# Side-chain swaps in a minibinder against pre-16S rRNA nuclease

The target is pre-16S rRNA nuclease from Pseudomonadota.

Target sequence: MKLLGIRTAPTQLRYALIKVDDDNNCSLVNSNSESLIKVPAGMDDFSEKLSWQKDEIDRIIRQNQDVEKILLKIGEYGRSDTKSSRLAAYFDAVVILAAKEANIPIQTKVYNQLSTKRKQVKEHAEARIGRTEKYWNEQIADAIVAAWSGRHL

Starting binder sequence: NEKKIKELNDIIEDLIDILEDIVEDMEEEMPEGMSPSDRREYEELIAEAKQQIAQKEEERAALQ

Computed backbone of the complex, before any changes:
């Protein structure tokens, strides 16, 4: 079973590919490969950024046709309303649309549903599955723990 | 009152997390170079988050 965890940002896309074997052991498939995709330099137009992100998600799905579920870490349901948080929500919607077009089930997750929080997510990702070798941060860890949460179907 | 101060503290914590995410994204882009418009975008997002933090800190101070 293969699971795709995603954490969006206004200028970058982060993802984790998790393999769950028949003994329910989880491994991080992309620990040493692509896990972060940056918006092309000089792409200033917001609609172009959305189209670019959609194309990149579609590519990831095409390259991993055995993905059975997508787990999307979304922003917390907070009292804050910023331009950054709104932009993140628009990028999350693109992921949801891409999953629907590919006929892949998708779930959205917040930290409470993942039994973690920002200050602990890196530790929990490593303890539960592992880490990436490049670009190791809280947002990659968000994608990892989100993918891990789908391990039981 | 204590309830309002707690709510402001929760909001400030959320805003700090948002700011840290933006800074983290910016720092990961820096080694490959950043266009002037991309830099401006990051700077605008950072400035908004900092402005909202300062506003909520001021509101909290007024309750003490």
């Amino acid at each position: 079973m293969k699971l795709l965890g995603i954490r969006t940002a206004p200028t970058q896309l982060r993802y984790a590919l998790i393999k769950v074997d028949d003994d329910n052991n989880c491994s991080l498939v992309n620990s040493n490969s692509e896990s972060l995709i940056k918006v092309p330099a000089g792409m200033d137009d917001f609609s172009e950024k959305l189209s670019w992100q959609k194309d990149e998600i579609d590519r990831i799905i095409r390259q991993n046709q055995d993905v059975e579920k997508i787990l999307l870490k979304i922003g917390e349901y907070g009292r804050s309303d910023t331009k950054s948080s709104r932009l993140a929500a628009y990028f999350d919607a693109v992921v949801i649309l891409a999953a629907k077009e590919a006929n892949i089930p998708i779930q959205t997750k917040v930290y409470n549903q993942l039994s973690t929080k920002r200050k602990q997510v890196k530790e929990h990702a490593e303890a539960r599955i592992g880490r990436t070798e490049k670009y190791w941060n809280e947002q990659i860890a968000d994608a990892i723990v989100a993918a891990w949460s789908g391990r039981h179907l | 009152n204590e309830k309002k101060i707690k709510e402001l503290n929760d909001i400030i914590e959320d805003l700090i997390d948002i700011l840290e995410d933006i800074v983290e994204d910016m720092e990961e882009e820096m080694p490959e170079g950043m266009s002037p418009s991309d830099r401006r975008e990051y700077e605008e997002l950072i400035a908004e988050a900092k402005q909202q933090i300062a506003q909520k800190e001021e509101e909290r101070a007024a309750l003490q």

Every structure and effect reported here rests on a computational prediction of the interface, not on measurement.

## D25G+E32N+E44I

With D25G+E32N+E44I, the binder is predicted to bind less avidly than the starting design, which serves as the reference until a mutant surpasses it. The swaps remove acids from helix 1, the loop and helix 2, respectively, and glycine may loosen the first helix. Neither design docks reliably, so contacts cannot explain the result.

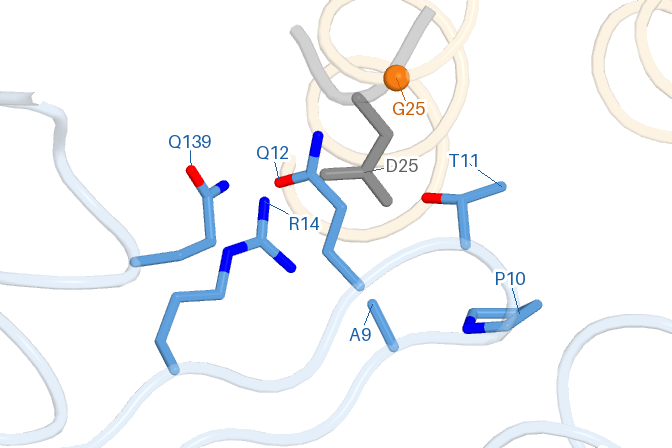
D25G, with the old side chain in gray, the new residue in orange, and target residues including Gln12, Arg14 and Gln139 in blue. Each close-up shows one of several predicted models, with close polar atoms joined by dashes; the text counts only contacts that most of the models share.

## D21L+E28K+S35T+E48L

The D21L+E28K+S35T+E48L mutant is modelled to engage the target less strongly than the reference. Each binder helix trades an acid for leucine, while the loop takes a charge reversal and a branched threonine. No dependable binding mode emerges.

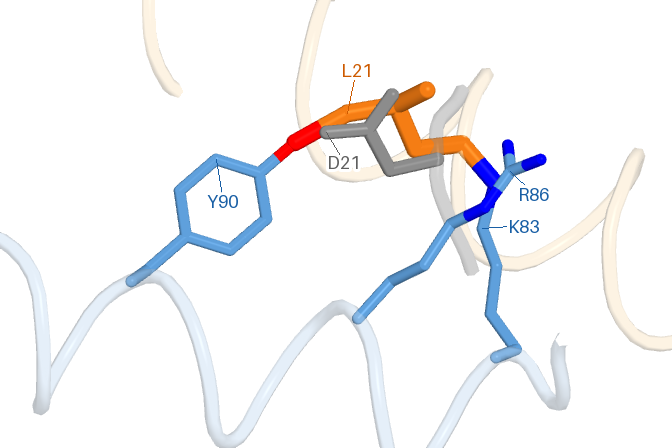
D21L in overlay, with target Lys83, Arg86 and Tyr90.

## E7Y+E24T+E41V+L45Q

Prediction places E7Y+E24T+E41V+L45Q below the reference. Threonine in helix 1 and valine in helix 2 are poorer helix formers than the glutamates they replace, and binder position 45 turns polar. The placement stays uncertain, leaving the cause open.

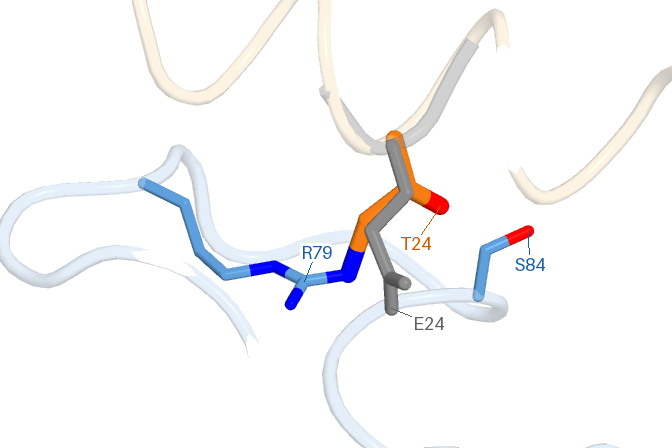
E24T in overlay, with target Arg79 and Ser84.

## L15H+E20Q+S35N+Y42R

With L15H+E20Q+S35N+Y42R, the binder is expected to bind less avidly. Its Leu15 in helix 1 and Tyr42 in helix 2 give way to more polar residues, which could cost packing, while positions 20 and 35 become amides. There are no trustworthy contacts to check this against.

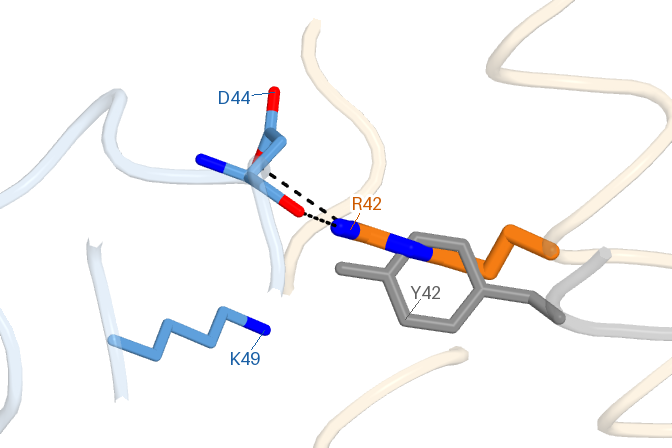
Y42R in overlay, with target Asp44 and Lys49.

## D14N+E28L+E32Q+Q52L

The D14N+E28L+E32Q+Q52L mutant shows weaker computed engagement than the reference. Acids in helix 1 and the loop are neutralized, and leucines enter the loop and helix 2. The added nonpolar surface does not settle the binder on a site.

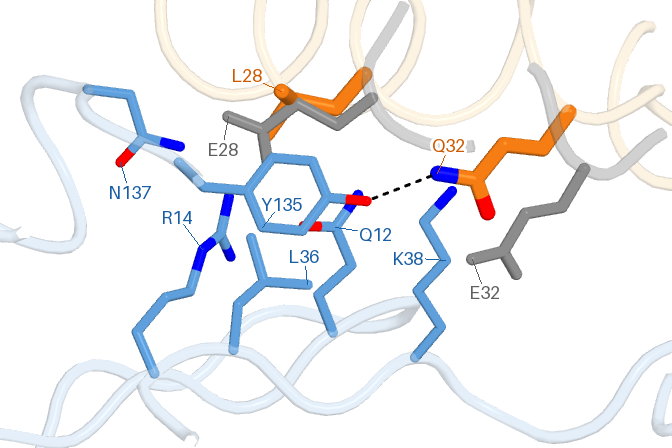
E28L+E32Q, with target residues including Gln12, Leu36, Lys38 and Tyr135.

## D14T+D21H+E28Q+E48T

Modelling ranks D14T+D21H+E28Q+E48T below the reference. Carboxylates across both helices and the loop become largely neutral polar groups, which can hydrogen-bond but offer less attraction to basic residues. The complex remains too uncertain to single out any swap.

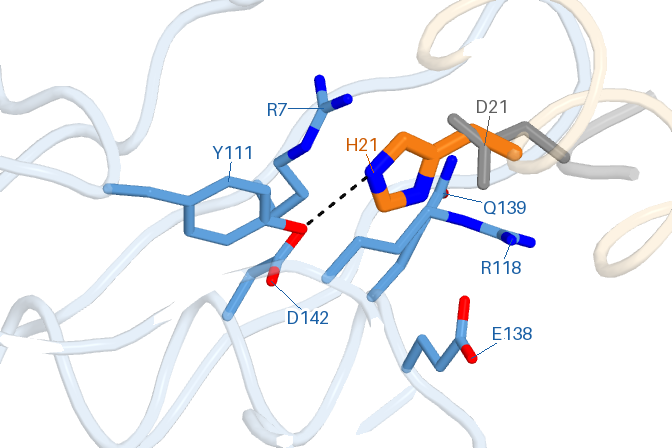
D21H, with target residues including Arg7, Arg118 and Gln139.

## E32I+Y42R+E48A

With E32I+Y42R+E48A, predicted binding is less avid. The loop gains a hydrophobic side chain, and helix 2 loses an aromatic ring and an acid. Arginine at binder position 42 again accompanies a decline, but it is not tested alone and no clear pose links it to the loss.

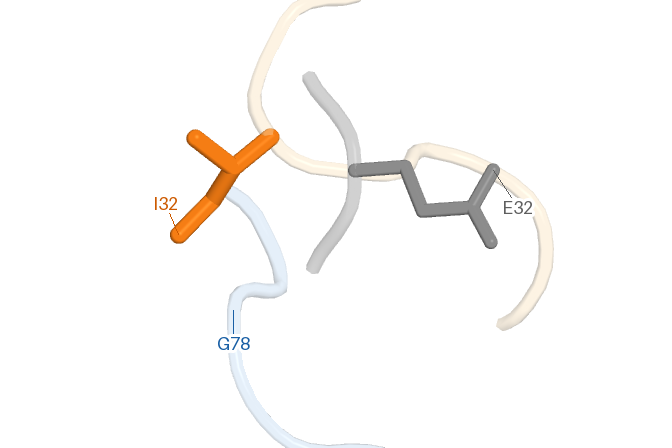
E32I in overlay, with target Gly78.

## L15I+E29K+E32L+E44M

The L15I+E29K+E32L+E44M mutant is predicted to engage less strongly than the reference. Helix 1 takes a β-branched residue, the loop becomes much less acidic, and helix 2 gains a flexible methionine. Docking is again unresolved.

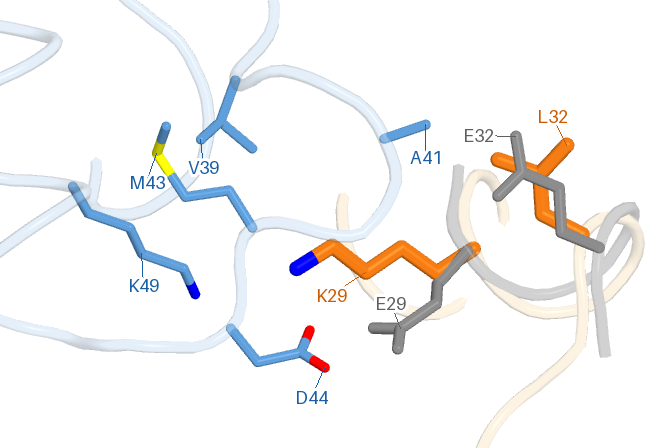
E29K+E32L in overlay, with target residues including Met43, Asp44 and Lys49.

## L15K+D21M+E29K+E32N

The calculation puts L15K+D21M+E29K+E32N below the reference. Each swap, in helix 1 or the loop, makes the binder less negative, and Lys15 puts a charge where leucine may support the fold. Without a credible pose, these possible costs cannot be separated.

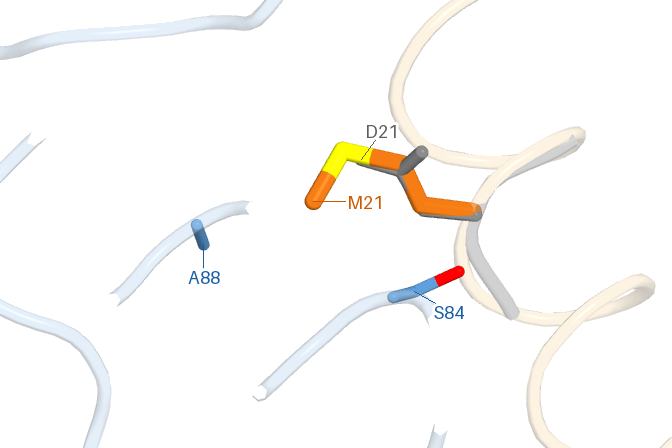
D21M in overlay, with target Ser84 and Ala88.

## E7D+I18T+D25M+S37R

With E7D+I18T+D25M+S37R, the binder is modelled to bind less avidly. In helix 1, an acid shortens, position 18 turns polar and position 25 turns nonpolar, while helix 2 gains an arginine near its start. No reliable contacts account for the decline.

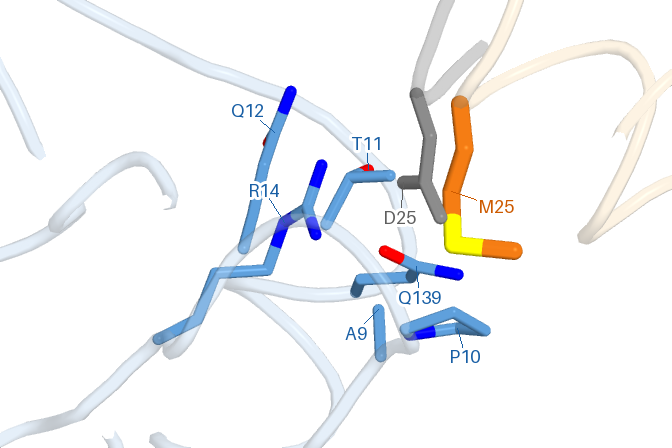
D25M, with target residues including Gln12, Arg14 and Gln139.

## D14S+D17N+E28Q+L45F

The D14S+D17N+E28Q+L45F mutant is predicted to engage the target far more strongly than the starting design, and becomes the reference. The binder now adopts a well-defined pose. In helix 2, Phe45 rests against target Lys83, Ser84 and Leu87. In helix 1, Asn17 lies against target Arg118, while Ser14 only grazes target Glu76 and Ser80. The loop's Gln28 makes a backbone hydrogen bond with target Lys38.

The phenyl ring plausibly covers the target's leucine and the aliphatic stem of its lysine better than a smaller side chain would. No swap is isolated, however, and E28Q also appears in an earlier mutant that ranks below the start.

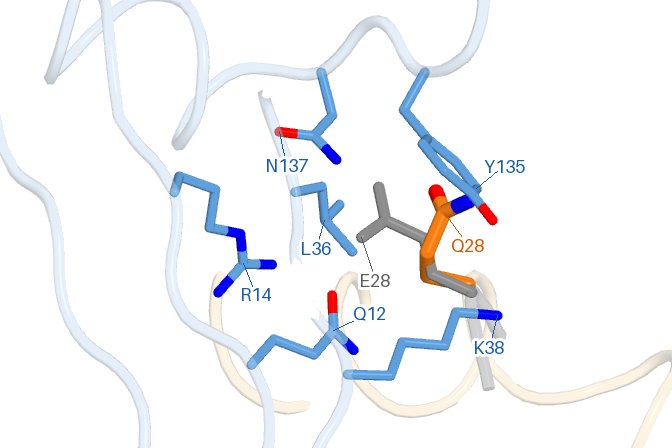
E28Q, with target residues including Gln12, Leu36, Lys38 and Asn137.

## L15Y+D21E+E29H+M34H

Prediction places L15Y+D21E+E29H+M34H far below the new reference, and the defined pose is lost. In the reference, binder Asp21 in helix 1 forms salt bridges with target Arg7 and Arg118, and binder Leu15 sits against target Ser80. In the loop, Glu29 hydrogen-bonds to target Gln12 and Met34 skims target Thr11.

Glutamate at position 21 keeps the charge but may overreach the arginines, and tyrosine may be too bulky at position 15. The loop histidines could equally contribute.

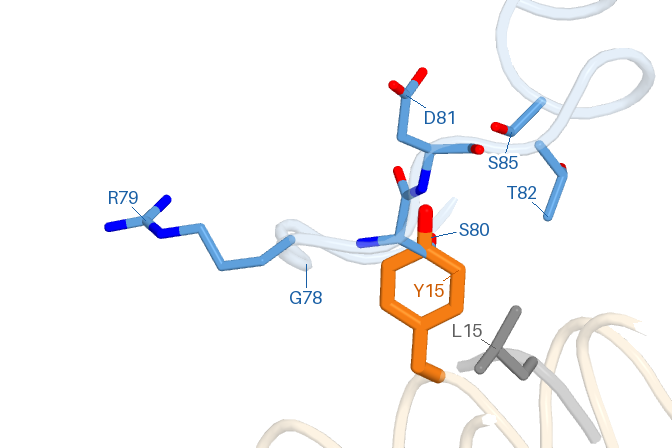
L15Y in overlay, with target residues including Arg79, Ser80 and Thr82.

## N17Q+E20K+E48K

With N17Q+E20K+E48K, the binder is expected to bind far less avidly, and it no longer docks reliably. In the reference, Asn17 and Glu20 of helix 1 both lean on target Arg118, with Glu20 forming a salt bridge. Glu48 of helix 2 contacts target Thr82 and hydrogen-bonds to the backbone of target Lys83.

Lysine at position 20 would likely repel the arginine, and at position 48 it cannot accept a hydrogen bond. Either reversal could matter, as could the longer amide at position 17.

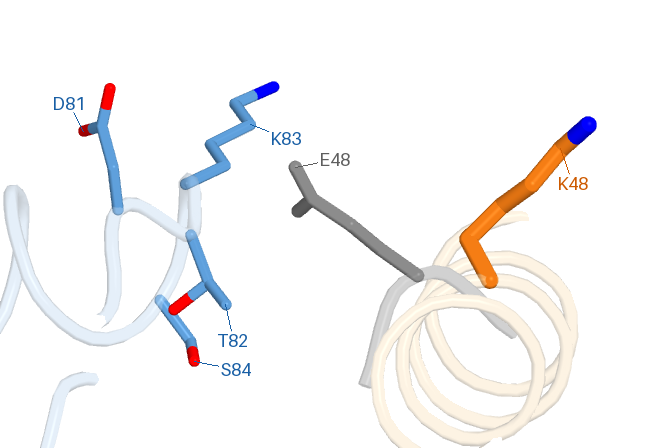
E48K in overlay, with target Asp81, Thr82, Lys83 and Ser84.

## S14D+N17D+E24S+Q28E

The S14D+N17D+E24S+Q28E mutant has weaker modelled engagement than the reference. Binder Glu24, in helix 1, normally pairs with target Arg118 and hydrogen-bonds to the backbone of target Glu138 and Gln139. The shorter Ser24 still bonds to the latter residues but gives up the salt bridge. Binder Glu28 loses the bond to target Lys38, and binder Asp21 loses its hold on target Gln139.

New contacts apparently do not compensate, although binder Asp14 reaches the backbone of target Arg79 and binder Asp17 pairs with target Arg118. This mutant differs from the start only by E24S+L45F yet retains a defined pose, which suggests that Phe45 helps to seat the binder.

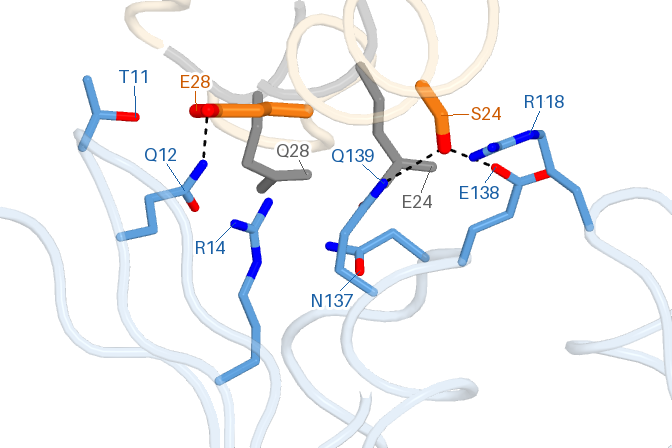
E24S+Q28E, with target residues including Gln12, Arg118, Glu138 and Gln139.

## S14D+D21N+E24S

Modelling ranks S14D+D21N+E24S below the reference. Binder Asn21 merely brushes target Arg118, whereas aspartate bridges it and target Arg7. Binder Ser24 again forfeits its salt bridge, and Asp14 again reaches target Gly78 and Arg79.

Since asparagine is nearly the size of aspartate, the lost contacts suggest a need for charge in this part of helix 1. The effect of D21N cannot be cleanly separated from that of its companions.

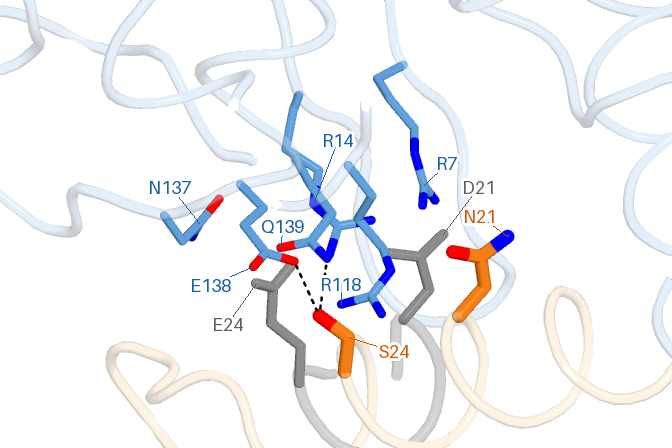
D21N+E24S, with target residues including Arg7, Arg118, Glu138 and Gln139.

## D25Q+E41W+E48N

With D25Q+E41W+E48N, predicted binding is far less avid, and the placement becomes uncertain. In the reference, Asp25 of helix 1 pairs with target Arg14 and hydrogen-bonds with target Gln12 and Gln139. On helix 2, Glu41 forms a salt bridge with target Lys83, while Glu48 bonds to that lysine's backbone.

Neutral replacements cannot preserve the ion pairs, and asparagine may be too short to reach the backbone. Weakening both helices' attachments at once may explain the size of the drop.

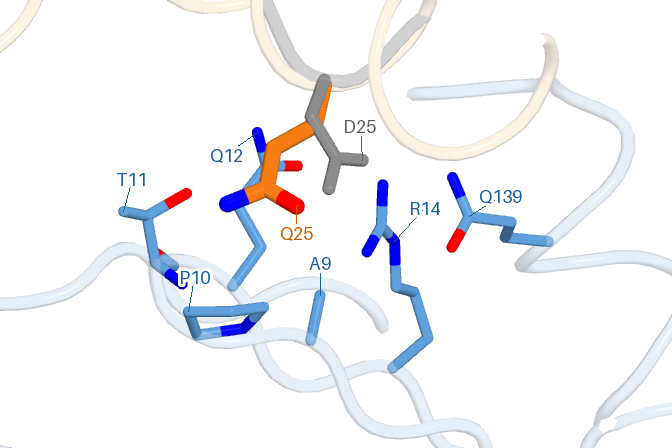
D25Q in overlay, with target residues including Gln12, Arg14 and Gln139.

## E32R+E41F+F45Y

The E32R+E41F+F45Y mutant is computed to engage far less strongly than the reference, and has no settled pose. Binder Glu32 in the loop only lightly touches target Lys38, but arginine would bring a like charge near it. In helix 2, E41F removes the salt bridge to target Lys83, and F45Y adds a hydroxyl that may fit poorly near target Leu87.

Both aromatic replacements of binder Glu41 accompany large losses, though neither is tested alone.

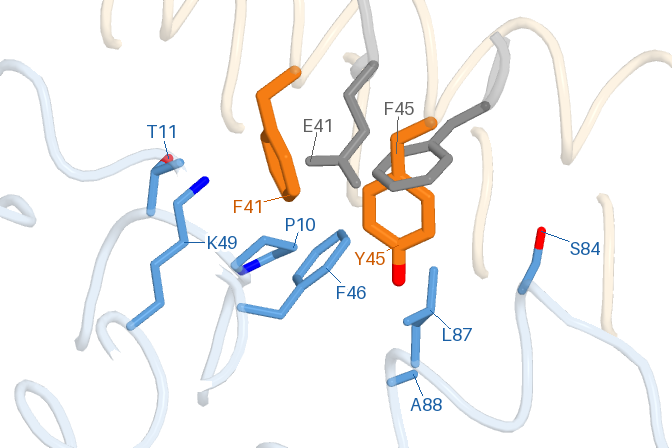
E41F+F45Y, with target residues including Pro10, Phe46, Ser84 and Leu87.

## K4R+I22N+S37K

Prediction places K4R+I22N+S37K far above the reference, and these swaps are carried forward. Near the start of helix 2, Ser37 simply rests against target Asp44. Lys37 keeps that contact and adds a hydrogen bond to the aspartate's backbone. Its charge may also offset repulsion between binder Asp38 and target Asp44.

In helix 1, position 4 makes no persistent target contact and position 22 only grazes target Ser84, both before and after the swaps. Elsewhere, binder Gln28 gains a hydrogen bond to target Asn137. These modest changes do not fully explain so large a gain, and no single swap can be credited.

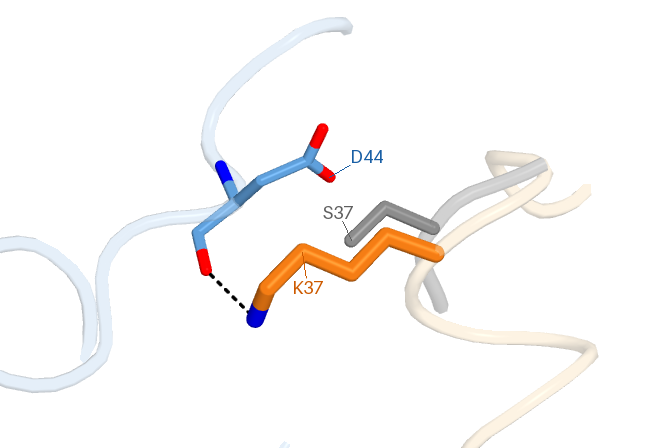
S37K, with target Asp44.

## K4R+D14S+D17N+I22N+E28Q+S37K+L45F

The best design overall combines D14S+D17N+E28Q+L45F with K4R+I22N+S37K. It has a confidently modelled interface and is predicted to bind far better than the start.

Final binder sequence: NEKRIKELNDIIESLINILEDNVEDMEQEMPEGMSPKDRREYEEFIAEAKQQIAQKEEERAALQ

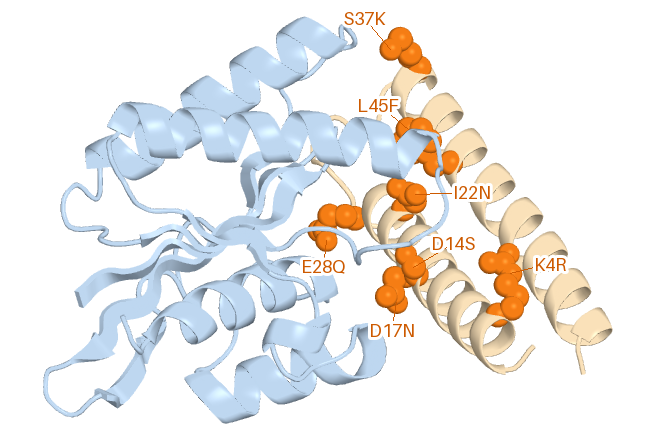
The final complex, with the target in pale blue, the binder in pale orange, and side chains that differ from the start as orange spheres.

The predictions favor an acidic face on binder helix 1. Glu20, Asp21 and Glu24 gather around target Arg118, with Asp21 also reaching target Arg7 and Asp25 pairing with target Arg14. Hydrogen bonds to target Gln139 reinforce this patch. Neutral polar residues appear to suit the flanking binder positions 14, 17 and 28, while the loop's Met30 and Glu32 meet target Lys38.

On helix 2, the favored design uses aromatic packing, with Tyr42 against target Pro10 and Thr11, and Phe45 against target Lys83, Ser84 and Leu87. Long polar side chains fasten onto the target backbone: binder Lys37 at target Asp44, binder Glu48 at target Lys83, and binder Gln52 at target Asp81.

The predictions disfavor neutralizing or reversing the acids at binder positions 20, 21, 24, 25 and 48, placing aromatics at position 41, and replacing Leu15. Even the conservative D21E and F45Y occur in mutants with large predicted losses. Because every mutant carries several swaps, these preferences for individual positions remain inferences.